A phenylalanine in a loop, next to an arginine, marks the site examined here on the bacterial tRNA pseudouridine synthase A, an enzyme that converts uridine to pseudouridine in tRNA. The binder is a 63-residue miniprotein with an acidic N-terminal loop followed by helices. Every structure and every statement about binding comes from computation, with no measurement behind it.

Target sequence: MRTVPHRLLLAYRGEDFHGWQRQDPDPTVQLALEKAFQKIFNQPVAVAGSGRTDRGVHALGQVASCEIPPLHPPATLVRALNFHLPAGVRVLSVRREKPGFHARFSTKGKSYLYRIANTDPLHPLEIGRAWHVPRPLDLPSLRKAAKILSGKHDFAAFTSNPGYERKSTVRNIRSIRIMKKKGGILELTFEGDGFLYRMVRNLVGALVKVGQGRLTPVELKKILRSRSRSTAPPTAPAEGLYLANVRY

Starting binder sequence: MDDDDPESAGPAEILQLAIAIARGVKSAKEAIHLFNKSVKKQRLNVSKSDYKEFIKAIKKVLQ

Here is the predicted structure of the unmutated complex.
């Protein structure tokens, strides 16, 4: 039977999963989806994500794709998949795509959201939803640092070793927006064409150091130019990171 | 691992791409052309042995 690509829009809470990438028997988002498809189709269905998310990272708008027969209306497939999924992941929509669509290889860019609870105490409804940084961050310094990191740079200083060969560590961050929200929440939105392994969380780690006065914007620029991860600040926690949107 | 890079794609994911392309066209020649174009454009890491397997899979779909 002929199959066509189906595009799935997904949301999930990171604390329920050991990341996106299936590593049996660990509870991963990919495993949960593939189990749900197995229940519906009585055969294995491989599910590809637009990108991986580490353990504890959330998604507002992860995209996945799979090749299945076009036998079910998209809305029916949404309901059937969600019936078989744990509460921590939901299919928000399904659409059929043109031949050749692949959630990973068709991407043109992504946005990530990082949430910081810059208040003391941490509001209990923000537990697991934002990185608690109780002391006030200096917003002018954060905005200056965000401008330094925006644009096209070699981000080797802000990526971890991924265990595979990369042909380039040059990436383009189209924008880093910083918004102060109610309840002492800071939202950092990273818009870019593609991000290296742990790049957003490493950049947030550095931005927070600047906001704390423990790293100057000049020193941050020096780290960026060094292309050395060893001089860069520690990685920000997964619990503040959300894969927000994927562009095609 | 939280990365977006096409270079992180393993053989299984690239095989999925090859099959998806093959199912969207009528000839193996066209599918191989589109696959090769995608490998170059996306900077995919493809070994010679894996490439042979991907081409074999394309031909099987279009047989």
């Amino acid at each position: 039977m002929r199959t066509v690509p189906h595009r799935l829009l997904l949301a999930y809470r990171g604390e329920d999963f050991h990341g996106w990438q299936r590593q049996d028997p660990d509870p991963t988002v990919q495993l949960a989806l593939e189990k749900a498809f197995q229940k519906i189709f009585n055969q294995p269905v491989a599910v590809a994500g637009s990108g991986r998310t580490d353990r504890g990272v959330h998604a507002l708008g992860q995209v996945a794709s799979c090749e299945i027969p076009p036998l079910h209306p998209p809305a029916t497939l949404v309901r059937a998949l969600n019936f078989h999924l744990p509460a921590g992941v939901r299919v928000l929509s399904v659409r059929r795509e043109k031949p050749g669509f692949h959630a990973r290889f068709s991407t043109k860019g992504k946005s990530y959201l990082y949430r910081i609870a810059n208040t003391d105490p941490l509001h209990p409804l923000e537990i697991g939803r934002a990185w608690h940084v109780p002391r006030p961050l200096d917003l002018p310094s954060l905005r200056k640092a965000a401008k330094i990191l925006s644009g096209k740079h070699d981000f080797a200083a802000f990526t971890s070793n991924p265990g595979y060969e990369r042909k380039s560590t040059v990436r383009n961050i189209r924008s880093i927006r910083i918004m102060k929200k109610k309840g002492g929440i800071l939202e950092l939105t990273f818009e870019g064409d593609g991000f290296l392994y742990r790049m957003v969380r490493n950049l947030v780690g550095a931005l927070v150091k600047v906001g704390q006065g423990r790293l100057t914007p000049v020193e941050l620029k020096k780290i960026l130019r060094s292309r050395s991860r060893s001089t860069a600040p520690p990685t920000a926690p997964a619990e503040g990171l959300y894969l927000a949107n994927v562009r095609y | 691992m939280d990365d977006d890079d096409p270079e992180s794609a393993g053989p299984a994911e690239i095989l999925q791409l090859a099959i998806a392309i093959a199912r969207g066209v009528k000839s193996a020649k066209e599918a191989i052309h589109l696959f090769n174009k995608s490998v170059k454009k996306q900077r995919l890491n493809v070994s010679k042995s894996d490439y042979k397997e991907f081409i074999k899979a394309i031909k099987k779909v279009l047989q």

In the starting model, the binder's Asp3 and Glu13 form salt bridges with the target's Arg104, and its Asp4 and Asp5 pair with the target's Lys110 and Arg171, respectively. The binder's Ala9, Leu17, Gln42 and Leu44 gather around the target's Phe105. Each trial edits the baseline, meaning the best design so far.

## Trial 1: position 5

Asparagine in place of Asp5, in the binder's N-terminal loop, is predicted to be tolerated. The aspartate forms a salt bridge with the target's Arg171, rests against Leu196 and hydrogen-bonds through its backbone to Arg104. The neutral asparagine keeps only a glancing contact with Arg104. The lost contacts do not explain the unchanged rank, although they suggest that this salt bridge is dispensable in the starting pose. The baseline keeps Asp5.

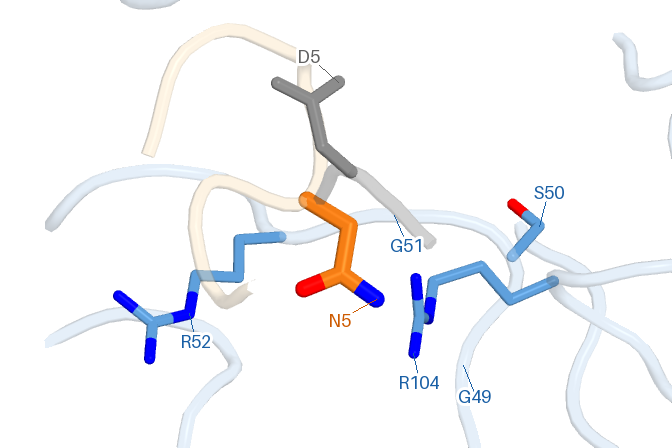
Asparagine (orange) in place of Asp5 (gray) near the target's Arg52 and Arg104 (blue), with the old binder overlaid on the new pose. Here and below, any dashes link polar atoms that lie close in one sampled model; the description keeps to bonds found in a majority of the models.

## Trial 2: position 43

With methionine in place of Arg43, in the loop after helix 2, predicted affinity stays about level. The arginine sits near another positive charge, the target's Arg171. Methionine removes that pairing, retains the backbone hydrogen bond to the target's Lys167 and lies against Lys167 and Ser168. However, the binder's Asp4 and Asn45 lose hydrogen bonds to the target's Tyr112 and Glu165, so gains and losses may cancel. The edit is not carried forward.

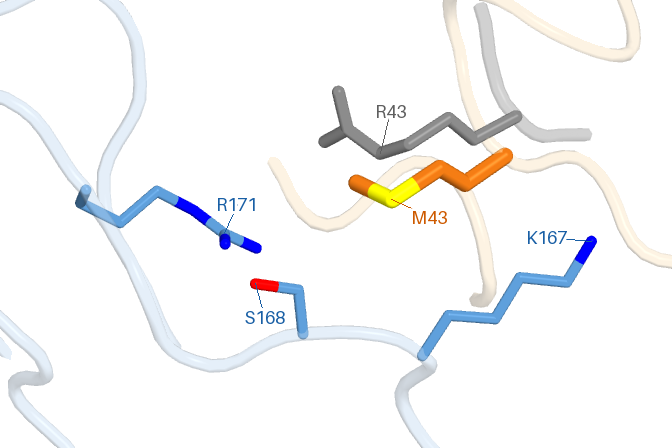
Methionine in place of Arg43, with the target's Lys167, Ser168 and Arg171.

## Trial 3: position 34

Isoleucine in place of Leu34, in helix 2, makes a far better predicted binder. The leucine has no consistent contact with the target, whereas the isoleucine meets Pro99, whose nonpolar ring suits a branched hydrocarbon side chain. The binder also settles differently: its Met1 leaves the target's Pro162, Tyr164 and Tyr197 for Tyr112 and a backbone hydrogen bond with Arg198, and its Asp2 reaches the target's Arg52. So large a gain from so modest an edit probably reflects the new placement as well as the proline contact. Ile34 enters the baseline.

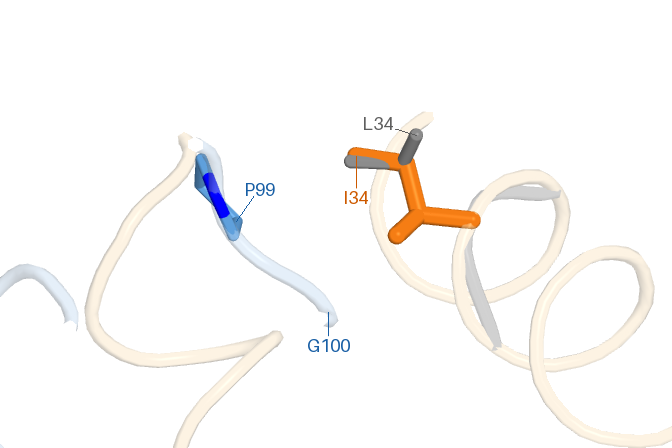
Isoleucine in place of Leu34 beside the target's Pro99 and Gly100, with the old binder overlaid on the new pose.

## Trial 4: position 42

Predicted affinity falls sharply with tyrosine in place of Gln42, in helix 2. In the baseline, the glutamine hydrogen-bonds to the target's Ser106 and to the backbone of Gly100 while lying against Phe105 and Ser106. Tyrosine retains only the contact with Phe105. The binder moves, and its Met1 and Asp2 give up the contacts they gained in trial 3. With these neighbors, the larger ring apparently fails to take over the glutamine's polar role. The baseline is unchanged.

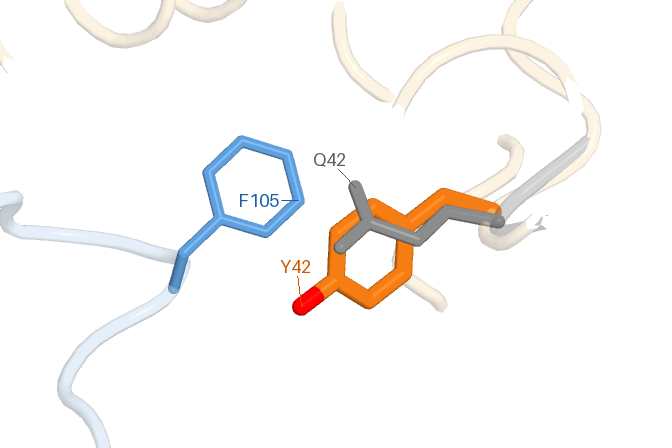
Tyrosine in place of Gln42 beside the target's Phe105, with the old binder overlaid on the new pose.

## Trial 5: position 1

The design with tyrosine in place of Met1, at the tip of the N-terminal loop, ranks worse. The methionine lies among the target's Tyr112, Arg201 and Leu241, and its backbone hydrogen-bonds to that of Arg198. Tyrosine trades all of this for contact with the target's Arg52. The loss of that seat plausibly outweighs the relief of like-charge pairings elsewhere, such as the binder's Asp2 near the target's Asp54. Met1 stays.

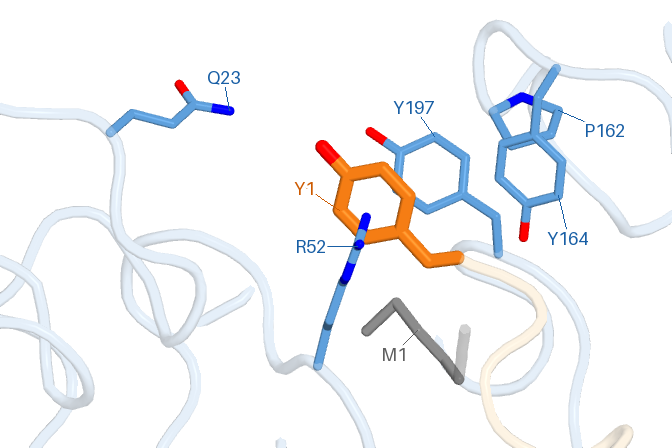
Tyrosine in place of Met1 with the target's Arg52, Pro162, Tyr164 and Tyr197, the old binder being overlaid on the new pose.

## Trial 6: position 1

Phenylalanine in place of Met1 is computed to be strongly unfavorable. Like tyrosine, it abandons the methionine's seat by the target's Tyr112 and Leu241 and touches Arg52 instead. The binder's Asp2 also loses its salt bridge with that arginine, and a new one between the binder's Asp4 and the target's Lys110 does not appear to compensate. Both results suggest that a rigid ring cannot stand in for the flexible methionine in this pose. The edit is dropped.

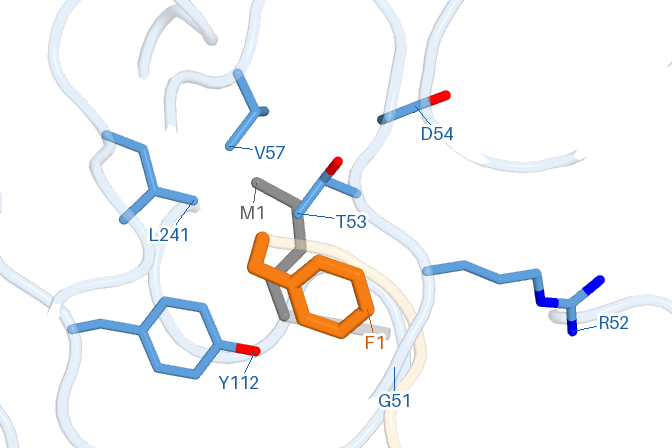
Phenylalanine in place of Met1, with the target's Arg52, Asp54, Tyr112 and Leu241.

## Trial 7: positions 17 and 42

With phenylalanine in place of Leu17, in helix 1, and tyrosine in place of Gln42, predicted affinity rises sharply. Phe17 keeps the leucine's contacts with the target's Gly100 and Phe105 and extends to His102. Tyr42 now makes the glutamine's hydrogen bonds to the target's Ser106 and Gly100 backbone, and lies against Gly100, Phe105 and Ser106. The binder's Asp2 gains a backbone hydrogen bond to the target's Arg52, while Met1 loses its hold on Tyr112 and Arg198.

The contrast with trial 4 shows that the effect of Tyr42 depends on its surroundings. The broader ring at position 17 may seat the binder so that the tyrosine can reach its polar partners. Because Phe17 is never tried with Gln42, the tyrosine's own contribution remains unknown. Both edits join the baseline.

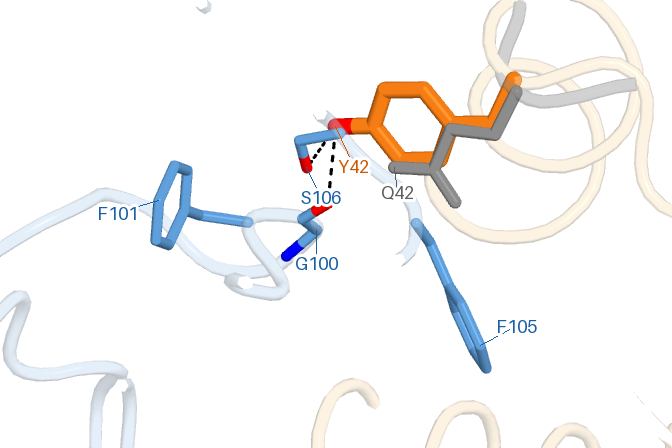
Tyrosine in place of Gln42, with the target's Gly100, Phe101, Phe105 and Ser106.

## Trial 8: position 21

Lysine in place of Ile21, in helix 1, is predicted to be severely damaging. The isoleucine covers the target's Gly100, but the lysine finds no lasting partner. The binder is displaced, and its Asp2 and Asp4 lose hydrogen bonds to the target's Arg52. Glycine leaves the backbone exposed to close approach, and a compact nonpolar group probably fits there better than a long charged one that favors water. The baseline retains Ile21.

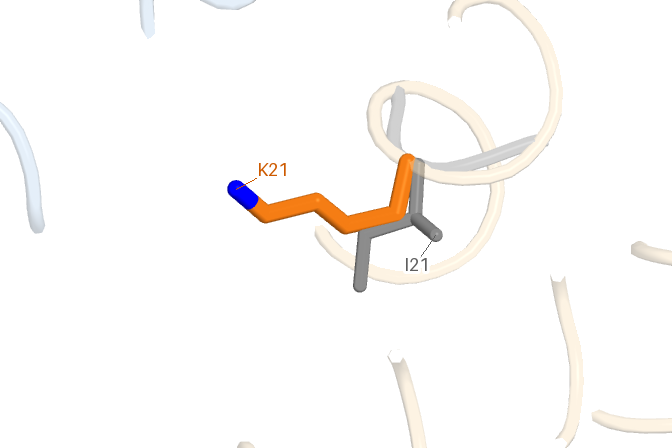
Lysine in place of Ile21, with the old binder overlaid on the new pose and no target residue near enough to draw.

## Trial 9: position 2

Lysine in place of Asp2, in the N-terminal loop, gives a poorer predicted binder. The aspartate's backbone hydrogen-bonds to the target's Arg52 and Tyr164, whereas the lysine lies against Pro162 and Tyr197. The binder's Asp3 gains a salt bridge with the target's Arg166, but Tyr42 slips off the target's Gly100. Since the lost bonds involve the main chain, the charge reversal may act by rerouting the loop across this arginine-rich surface. Asp2 is kept.

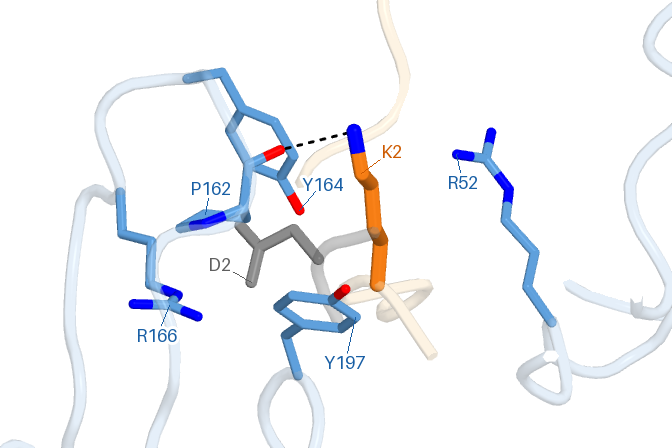
Lysine in place of Asp2, with the target's Arg52, Pro162, Tyr164, Arg166 and Tyr197.

## Trial 10: position 1

Tyrosine in place of Met1, now on the baseline carrying Phe17 and Tyr42, ranks about the same. Here the methionine touches only the target's Arg52. Tyrosine preserves that contact and adds Tyr197, while the binder's Tyr42 loses its packing against the target's Gly100. The difference from trial 5 probably arises because the methionine has already left its seat by Tyr112 and has little to lose. The edit is not adopted.

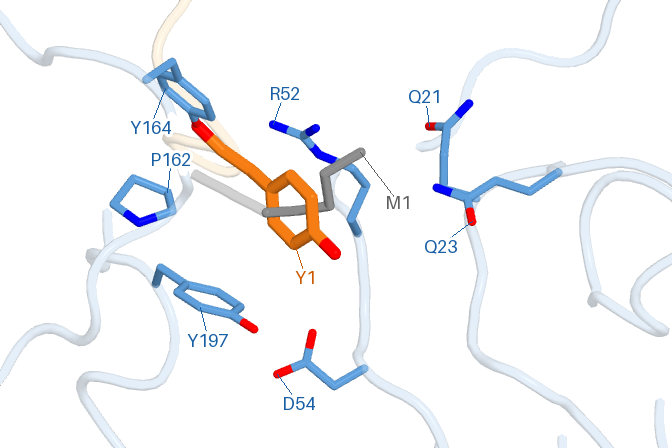
Tyrosine in place of Met1, with the target's Arg52, Pro162, Tyr164 and Tyr197.

## Trial 11: position 8

Leucine in place of Ser8, just before helix 1, is computed to be neutral. The serine hydrogen-bonds to the target's Arg104, while the leucine, which has no hydroxyl, leans on Tyr164 and Arg166. The binder's Asp2 loses its bond to the target's Arg52, and Tyr42 eases away from Gly100. The new nonpolar contact seems roughly to repay these losses, and the baseline keeps Ser8.

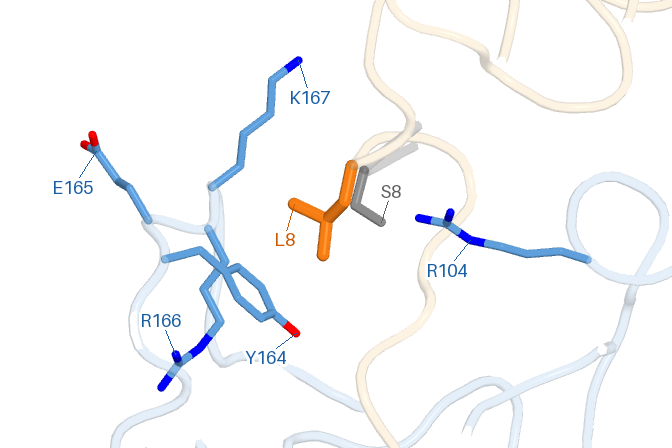
Leucine in place of Ser8, with the target's Arg104, Tyr164 and Arg166.

## Trial 12: position 33

Predicted affinity hardly moves with glutamate in place of His33, in helix 2. Neither side chain engages the target consistently, so the added negative charge has no evident partner. The hydrogen bond from the binder's Asp2 to the target's Arg52 disappears again, which suggests that this bond alone matters little. His33 remains.

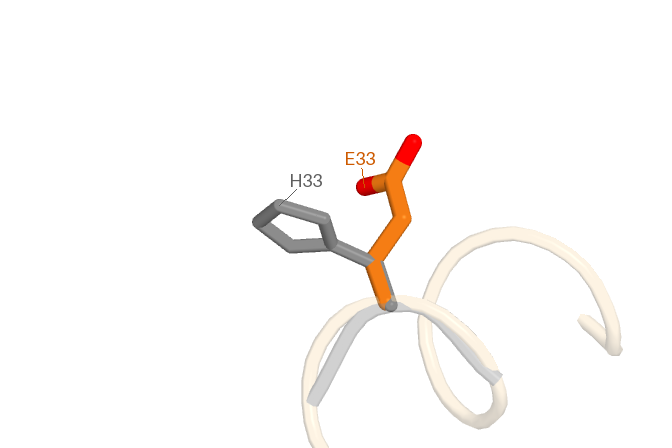
Glutamate in place of His33, with no target residue near enough to draw.

## Trial 13: positions 1 and 21

Asparagine in place of Met1, combined with methionine in place of Ile21, ranks far worse. Asn1 moves from the target's Arg52 to Tyr112, Arg198 and Leu241. Met21 only grazes the target's Pro99 and Gly100, where the isoleucine sits firmly on the glycine, and the binder's Tyr42 also loses its packing there. A looser fit at Gly100 would agree with trial 8, but the two edits are not tested separately and either could be responsible. Neither is retained.

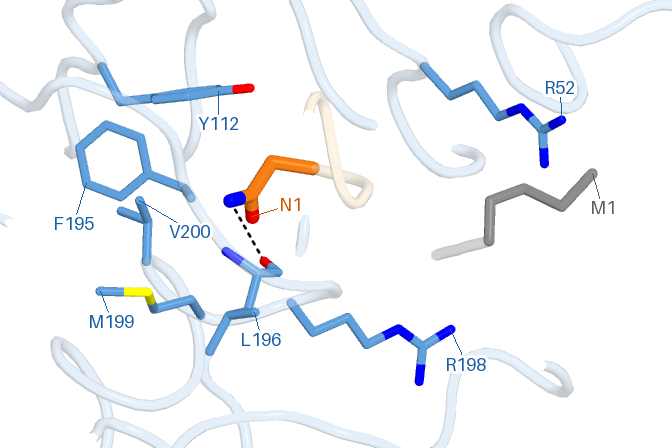
Asparagine in place of Met1 near the target's Arg52, Tyr112 and Arg198, with the old binder overlaid on the new pose.

## Trial 14: positions 2 and 24

Leucine in place of Asp2, together with tyrosine in place of Gly24 in helix 1, yields a far poorer predicted binder. In the baseline, both positions hydrogen-bond through their backbones, Asp2 to the target's Arg52 and Tyr164, and Gly24 to the target's Arg2. The edited binder cannot be placed reliably, so its contacts offer no explanation. A bulky ring might crowd the close approach that glycine allows, or leucine might disturb the acidic loop. Both edits are discarded.

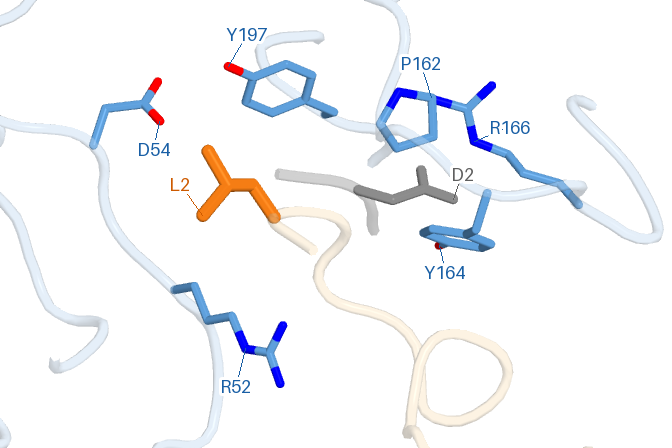
Leucine in place of Asp2 in an uncertain pose, with the target's Arg52, Asp54, Tyr164 and Tyr197.

## Trial 15: positions 3 and 23

Arginine in place of Asp3, with asparagine in place of Arg23 in helix 1, is predicted to be tolerated. The binder's Arg3 gives up the aspartate's salt bridge to the target's Arg171, but touches Tyr164 and hydrogen-bonds through its backbone to Arg104. Asn23 preserves the main-chain hydrogen bond with the target's Thr3, which needs no particular side chain. The loop appears able to exchange one set of contacts for another, though opposing effects of the two edits cannot be excluded. The baseline stands.

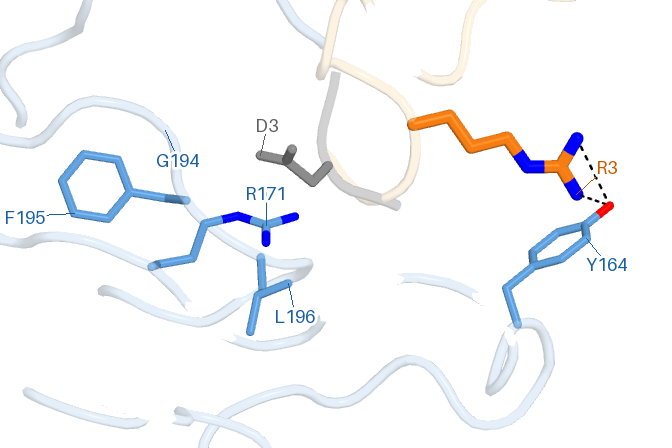
Arginine in place of Asp3, with the target's Tyr164, Arg171, Phe195 and Leu196.

## The final design

The best design is that of trial 7, which carries Phe17, Ile34 and Tyr42. It ranks far better than the start, and its interface is predicted with confidence.

Final binder sequence: MDDDDPESAGPAEILQFAIAIARGVKSAKEAIHIFNKSVKKYRLNVSKSDYKEFIKAIKKVLQ

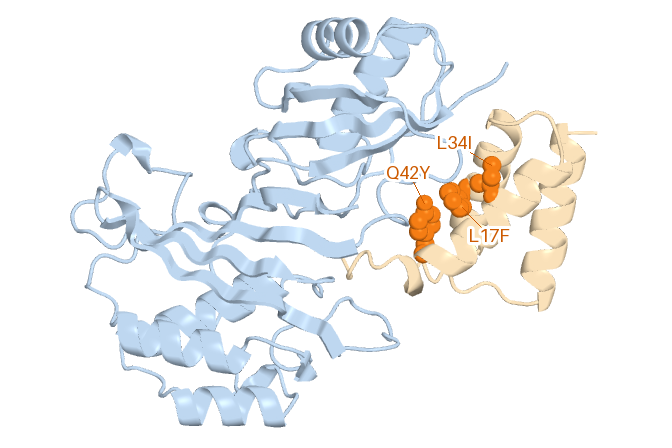
The final complex, with the target in pale blue, the binder in pale orange and the side chains that differ from the start as orange spheres.

The predictions favor a binder that covers the target's loop from Pro99 to Ser106 with closely fitted, largely nonpolar side chains. Isoleucine at binder position 34 meets Pro99, and isoleucine at 21 covers Gly100. Phenylalanine at 17 spans Gly100, His102 and Phe105, with the binder's Pro6, Ala9 and Leu44 also surrounding Phe105. Position 42 does best when it hydrogen-bonds to Ser106 and the Gly100 backbone, which glutamine can do and tyrosine does only alongside Phe17.

Next to this patch, the models place acidic binder residues against the target's arginines: Asp4 with Arg52, Glu13 with Arg104, and Asp3 and Asp5 with Arg171. The individual salt bridges to Arg171 appear replaceable, and binder positions 8, 33 and 43 accept the substitutions tried without benefit. The predictions disfavor lysine at binder positions 2 and 21, tyrosine at 42 alongside Leu17, and an aromatic ring at 1 when methionine is seated by the target's Tyr112. They also weigh against pairing Asn1 with Met21 or Leu2 with Tyr24.